# Mutating a minibinder against a PemK/MazF family toxin

The target is a PemK/MazF family toxin from a type II toxin-antitoxin system of a Solirubrobacterales bacterium.

Target sequence: MIHRGGVYEAELPGAGPHPVVVLTREEAIPVLNSVTIALVTSTRRGHPAEVRLSGEQLDLHDESVINCDDLATVPKRLLGRSRGYLSVGELANLDRALRIALDLG

Starting minibinder, 91 residues: KIKEEDLRRIIDRAVRRLREKFPDADEKEYKELFRHIAKIVLAQGMDDEDEIRELTKEMVSSNFGGKASEEVLERAADLMVEVIKEARALQ

Modelled complex:
């Protein structure tokens, strides 16, 4: 089952499997065919719209970040293996980074 | 739809019960986590107790790693099922 703040492998067109974080609000996930995701990357830029991750718990590189400036809407069928879930602290940072990325105050 | 005040009281009680057996469990962190889990379960309309238990164990593991023993995971899962039942009884 897909949850907001869950980290999944996604089969992205032209790139192969890539870790993503699901952003879609919980109540919509079961009824939508697609979800909005943010990419997880190992290239850290230091921007305020990045969220640093604890890599060992999620089977990620130590320098992995969520890049909230790089969002996409993808069909749920492209989400594969779960890598786990963001911690409560990482979710709070994600919410802050999304507000910055989308200029939501 | 449950009031935030009622959900908070239910969760506070559940975390106290967790800490009676596992006093090293951080009260503030478990309250925040249990609230987050409960909101997911209620928002998605999850009513399968086994699914609620598995979600709870996965999220406790993701947040605390090895600091949360298997005994803590199982107790947290039991308590979350009770939290959801109590929350739904108030609706």
């Amino acid at each position: 089952m897909i949850h907001r703040g869950g980290v999944y492998e996604a089969e992205l067109p032209g790139a192969g499997p890539h870790p993503v974080v699901v952003l879609t609000r919980e109540e919509a996930i079961p009824v939508l065919n697609s979800v909005t995701i943010a990419l997880v990357t190992s290239t850290r830029r230091g921007h305020p719209a990045e969220v640093r991750l604890s890599g060992e718990q999620l089977d990620l590189h130590d320098e992995s970040v969520i890049n909230c400036d790089d969002l996409a809407t993808v069909p749920k069928r492209l989400l594969g293996r779960s890598r786990g879930y963001l911690s409560v602290g990482e979710l709070a940072n994600l919410d802050r980074a999304l507000r910055i990325a989308l200029d939501l105050g | 739809k449950i009031k935030e005040e009622d959900l908070r009281r239910i969760i506070d009680r559940a975390v106290r019960r967790l800490r009676e057996k596992f006093p090293d469990a951080d009260e503030k962190e478990y309250k925040e986590l249990f609230r987050h889990i409960a909101k997911i379960v209620l928002a998605q309309g999850m009513d399968d107790e086994d699914e609620i238990r598995e979600l709870t164990k996965e999220m406790v593991s993701s947040n605390f790693g090895g600091k949360a023993s298997e005994e803590v995971l199982e107790r947290a899962a039991d308590l979350m099922v009770e939290v959801i039942k109590e929350a739904r009884a108030l609706q």

The site includes the target's N-terminal loop (I2, H3), a helical patch (E26, P30), and a stretch from strand residue Y85 through S87 to V88 and L91. The binder covers it with helices 2 and 3. All structures and changes in binding described here are computed predictions, with no measurement to confirm them. Each mutant is made from the best design so far, the incumbent, and compared with it.

## 1. E32V

E32V is predicted to destabilize the complex. The glutamate, on helix 2, lies against target V88, while the mutant cannot be placed reliably. Valine might seem a natural partner for another valine, but it may lack the reach, and it favors helices less.

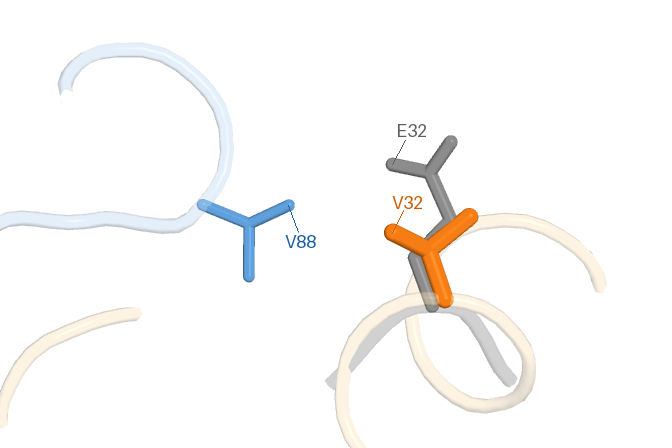
E32V beside target V88, with the old side chain in gray, the new one in orange and the target in blue. Only one of the repeated predictions is pictured each time, with dashes for its possible hydrogen bonds; the discussion ignores those that don't recur across predictions.

## 2. A43T

A43T ranks lower than the incumbent. This helix 2 alanine only grazes target E26 and E27. With threonine the binding geometry is uncertain, and the contacts do not explain the loss.

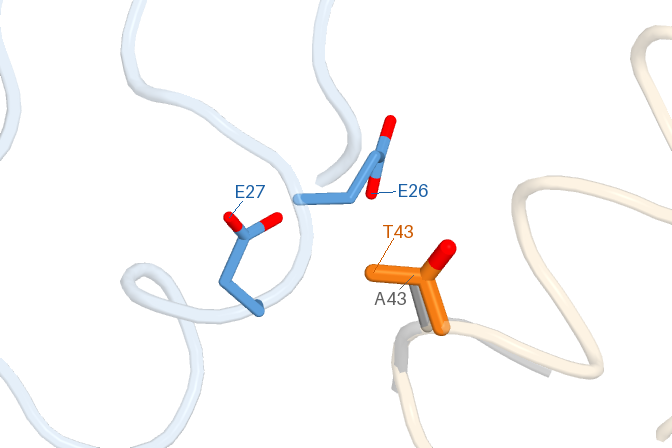
A43T near target E26 and E27.

## 3. A43L

A43L is predicted to be tolerated, leaving the rank about the same. Leucine extends far enough to rest against target E26, but a nonpolar group may gain little beside a charged one. Alanine stays.

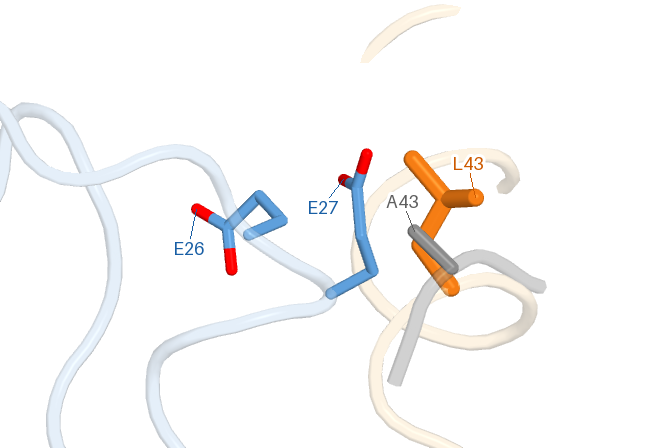
A43L near target E26 and E27.

## 4. Q44E

Q44E is predicted to be damaging. On helix 2, Q44 hydrogen bonds to target H3, E26 and the backbone of I2, and lies against E26 and P30. The mutant has no dependable pose. Glutamate lacks the amide's hydrogen bond donor, and its charge probably repels target E26.

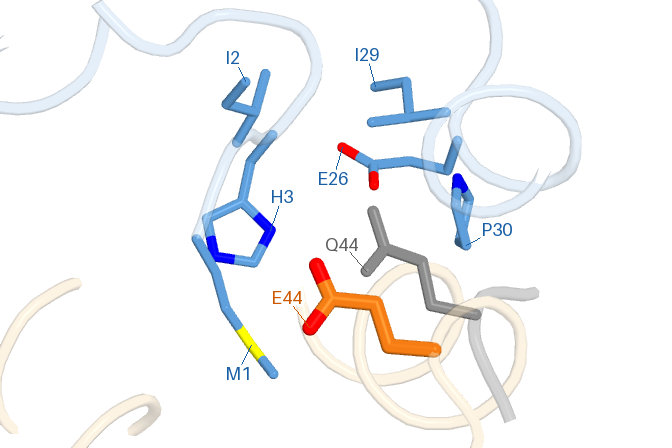
Q44E among target I2, H3, E26 and P30.

## 5. I40N/N63I

The double mutant I40N/N63I ranks lower. In the incumbent, I40 on helix 2 contacts target H3 and E26, while N63 on helix 3 touches target S87 and hydrogen bonds to the V88 backbone. Isoleucine's side chain cannot make that bond, but with two mutations and no reliable structure, neither can be singled out.

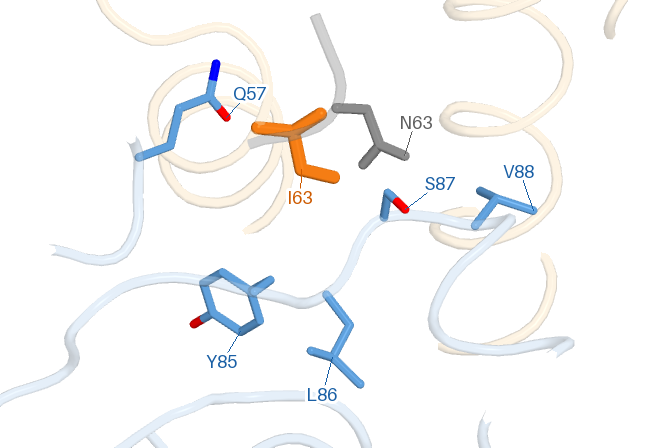
N63I with target Y85, S87 and V88.

## 6. Q44K

Q44K is predicted to destabilize the complex. A positive charge should suit target E26, yet the mutant finds no convincing placement. Lysine's single amino group may substitute poorly for a planar amide that links several partners.

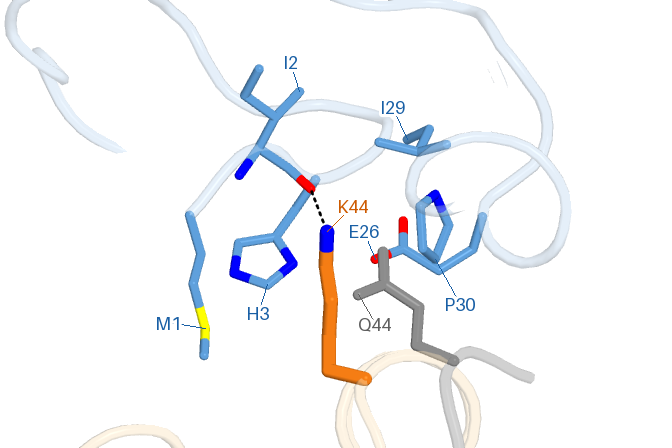
Q44K among target I2, H3, E26 and P30.

## 7. L33Y

With L33Y, the design ranks lower. L33, on helix 2, makes a hydrophobic contact with target V88. The tyrosine's contacts are uncertain, but its larger, rigid ring may not fit the same space.

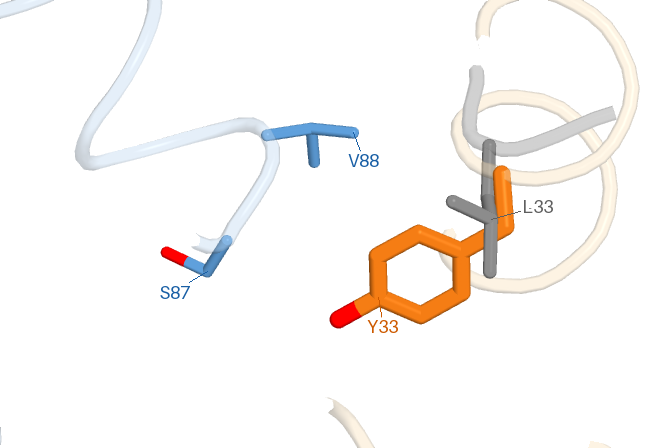
L33Y beside target S87 and V88.

## 8. Q44H/L55M

Together, Q44H/L55M are predicted to be damaging. They alter both the polar network at position 44 and a helix 3 leucine that rests on target H3 and Y85. No trustworthy pose emerges, and either mutation could be responsible.

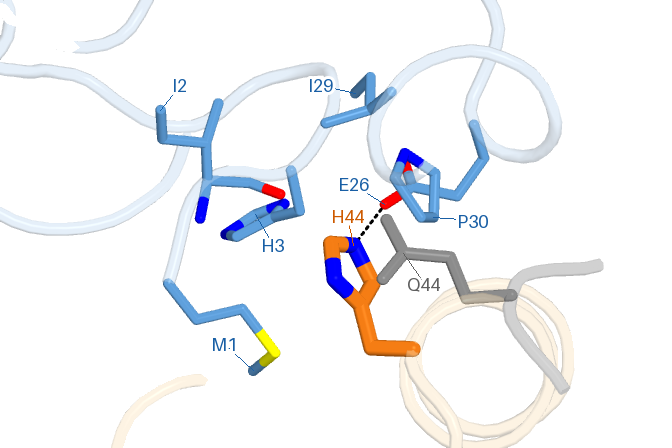
Q44H among target I2, H3, E26 and P30.

## 9. I40T

I40T is predicted to stabilize the complex greatly, and this mutant becomes the incumbent. Threonine keeps the contacts with target H3 and E26, while binder A43 gains packing against E26 and binder Q44 against H3. Threonine is branched at the beta carbon like isoleucine, but smaller and more polar, which may let helix 2 settle closer to this polar surface.

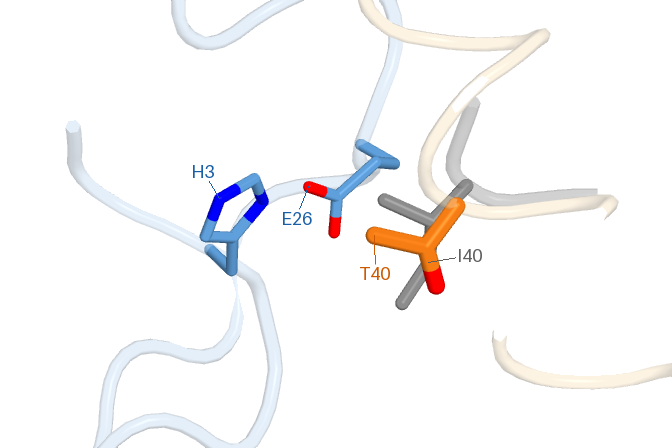
I40T with target H3 and E26.

## 10. T40H

T40H ranks far lower than the new incumbent. Threonine's fit against target H3 and E26 gives way to an uncertain binding mode. An imidazole ring is plausibly the wrong size and shape for this spot.

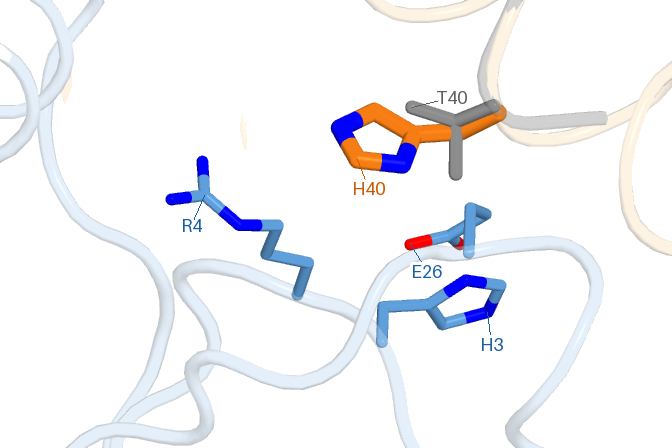
T40H with target H3, R4 and E26.

## 11. Q44M/E58A

Q44M/E58A is predicted to be severely damaging. Methionine still touches target M1 and H3, but loses glutamine's hydrogen bonds and its contacts with E26 and P30. On helix 3, alanine touches target Y85 without the hydrogen bond that E58 makes. Binder T40 also loses target H3, and binder L55 loses Y85. The missing polar bonds are a likely cause, though each mutation's share is unknown.

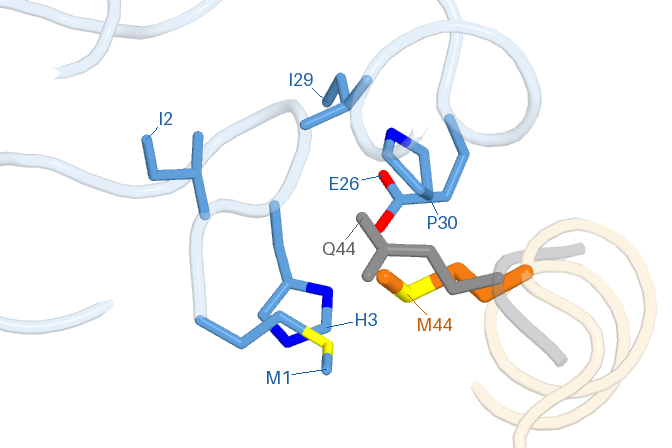
Q44M among target M1, H3, E26 and P30.

## 12. Q44T

Q44T is predicted to destabilize the complex strongly. The mutant cannot be positioned with confidence. Threonine is polar, but probably too short to bridge target I2, H3 and E26 as glutamine does.

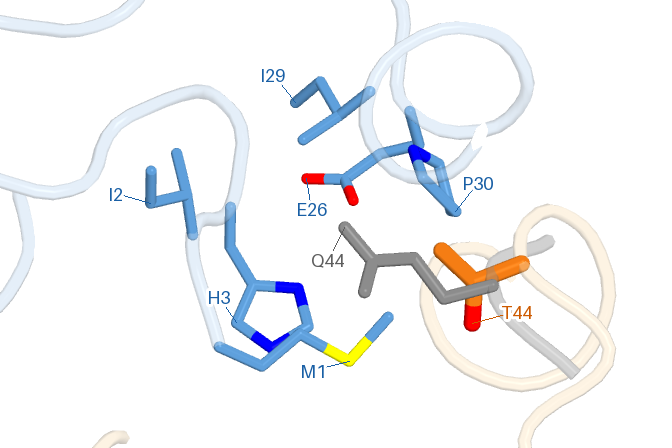
Q44T among target I2, H3, E26 and P30.

## 13. N63K

The N63K mutant ranks far lower. Asparagine sits against target S87 and bonds to the V88 backbone, whereas lysine yields no reliable arrangement. A backbone partner has little freedom to move, so the bond may depend on asparagine's short reach and amide geometry.

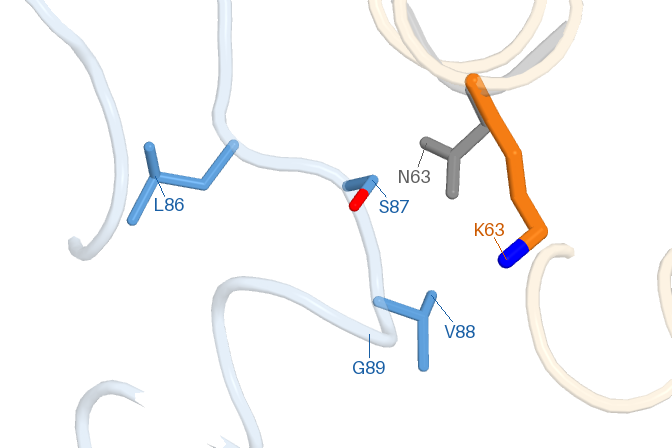
N63K, laid onto the earlier design's pose, near target S87 and V88.

## 14. T40N

T40N is predicted to be highly damaging. Whether asparagine still meets target H3 and E26 is unclear, since the pose is uncertain. It too is small and polar, so those properties alone seem insufficient, and threonine's branched shape may matter.

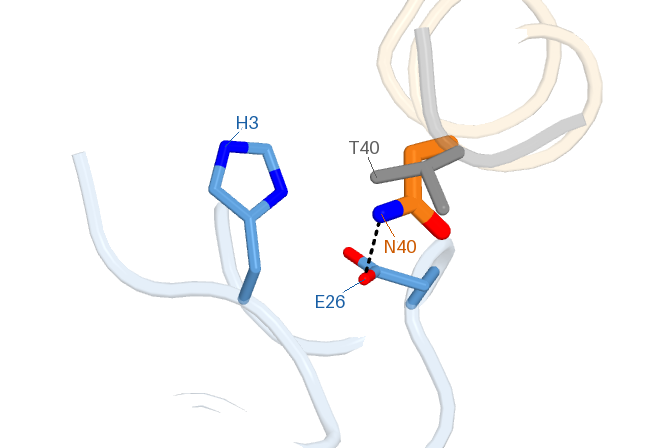
T40N with target H3 and E26.

## 15. G65N

G65N is predicted to be advantageous and joins I40T in the incumbent. Glycine, in the loop after helix 3, only brushes target Q57. Asparagine hydrogen bonds to Q57 through its own backbone, and binder A43 gains contact with target E27. Because the new bond uses the main chain, the benefit may come from a shift in loop conformation.

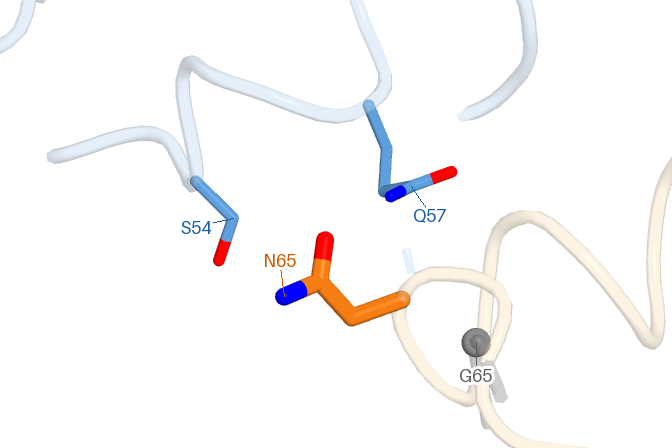
G65N near target S54 and Q57.

## 16. Q44E

On this incumbent, Q44E ranks far lower. Glutamate keeps a hydrogen bond to target H3 and packing against H3 and P30, but loses M1, the I2 backbone and E26. A new bond from binder T40 to target E26 does not compensate. The pattern supports the inference that position 44 needs to donate hydrogen bonds.

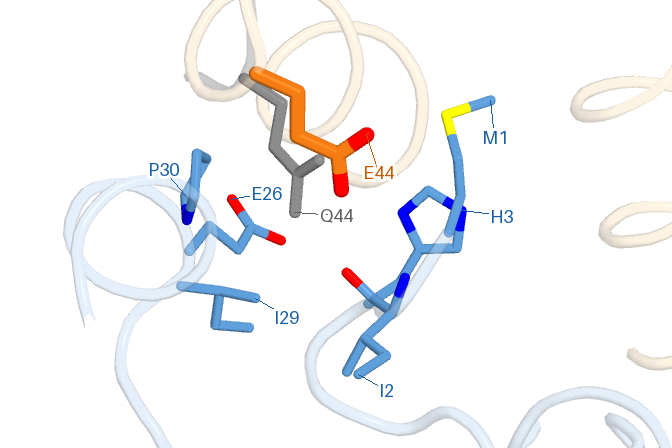
Q44E among target M1, I2, H3, E26 and P30.

## 17. Q44R/A68V

Q44R/A68V is predicted to stabilize the complex, and both mutations are carried forward. Arginine preserves the packing against target M1, H3, E26 and P30 and the bonds to H3 and the I2 backbone, and now forms a salt bridge with E26. Binder A43 loses its contact with target E27. Loop position 68 has no lasting target contact as either alanine or valine. The salt bridge is therefore a plausible explanation, but no mutant separates the two changes.

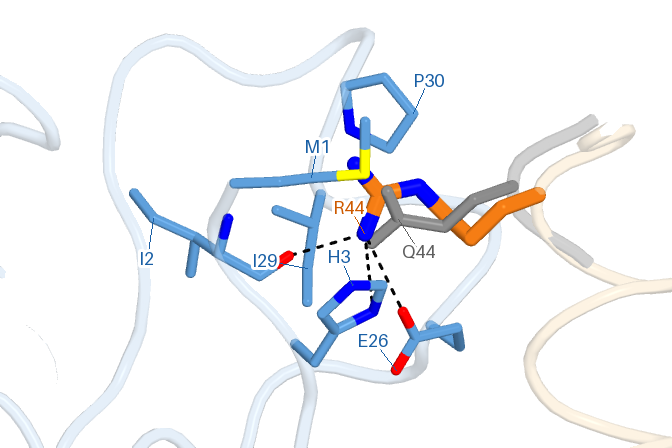
Q44R among target M1, I2, H3, E26 and P30.

## 18. E32Q/E58R

E32Q/E58R is predicted to be tolerated, ranking about level with the incumbent, which stays. Glutamine retains the contact with target V88. E58 by now only rests against target Y85; arginine adds a hydrogen bond there, while binder L55 loses its Y85 contact. These changes may offset each other.

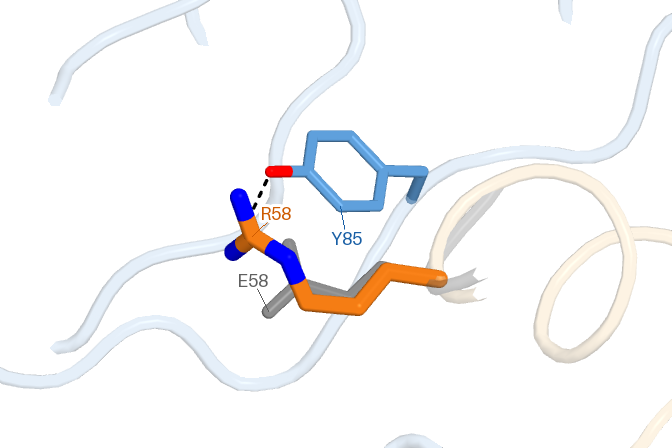
E58R beside target Y85.

## 19. R44K/K67R

R44K/K67R is predicted to destabilize the complex markedly. Lysine 44 keeps the hydrogen bonds and the salt bridge to target E26, trading contact with M1 for I29, and binder A43 loses its packing against E26. At loop position 67, either residue forms a salt bridge with target E56. Such modest differences do not readily explain so large a drop. The result echoes Q44K, but K67R may contribute.

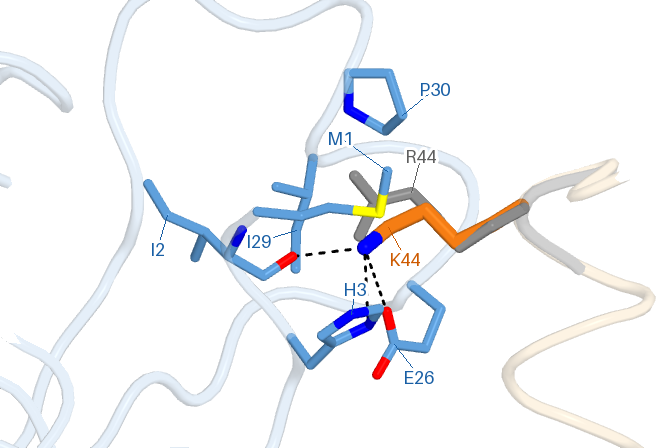
R44K among target M1, H3, E26 and I29.

## The resulting design

The best design overall is mutant 17, which carries I40T/Q44R/G65N/A68V and ranks far higher than the start.

Final sequence: KIKEEDLRRIIDRAVRRLREKFPDADEKEYKELFRHIAKTVLARGMDDEDEIRELTKEMVSSNFNGKVSEEVLERAADLMVEVIKEARALQ

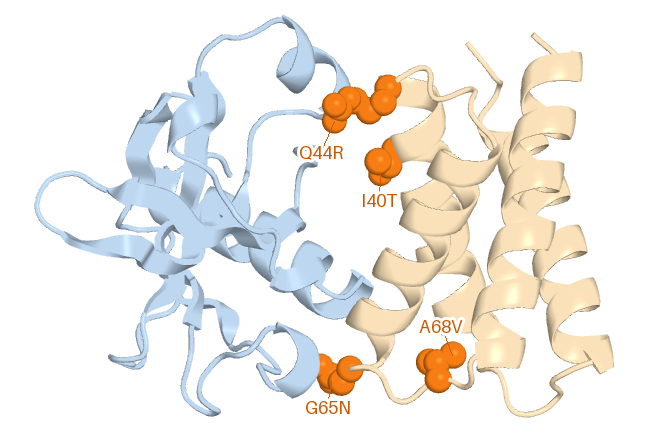
The final complex, with the target in pale blue, the binder in pale orange and the side chains that differ from the start as orange spheres.

## What this target wants from a binder

Against target H3 and E26, the predictions favor polar side chains of particular shapes. Threonine at binder position 40 gives the largest predicted gain, while histidine and asparagine rank far below it. At position 44 they favor a long side chain with a planar, hydrogen-donating end that can reach the target's I2 backbone, H3 and E26 together: glutamine, or arginine as tested alongside A68V. Glutamate, lysine and threonine rank lower there, as do double mutants containing histidine or methionine.

Across target Y85 to L91, the favored design places binder L55, E58, M59 and S62 on Y85, E32 and L33 on V88, and H36 on L91. The short polar side chains of binder S62 and N63 bond to the target backbone. The predictions argue against valine at 32, tyrosine at 33, threonine at 43 and lysine at 63, but tolerate A43L and the pair E32Q/E58R.

In the binder's loop, they favor asparagine over glycine at 65. In the final model that residue hydrogen bonds to target S54, while binder S61 bonds to target Q57 and binder K67 pairs with target E56, suggesting that this part of the site is best met with polar and positively charged groups.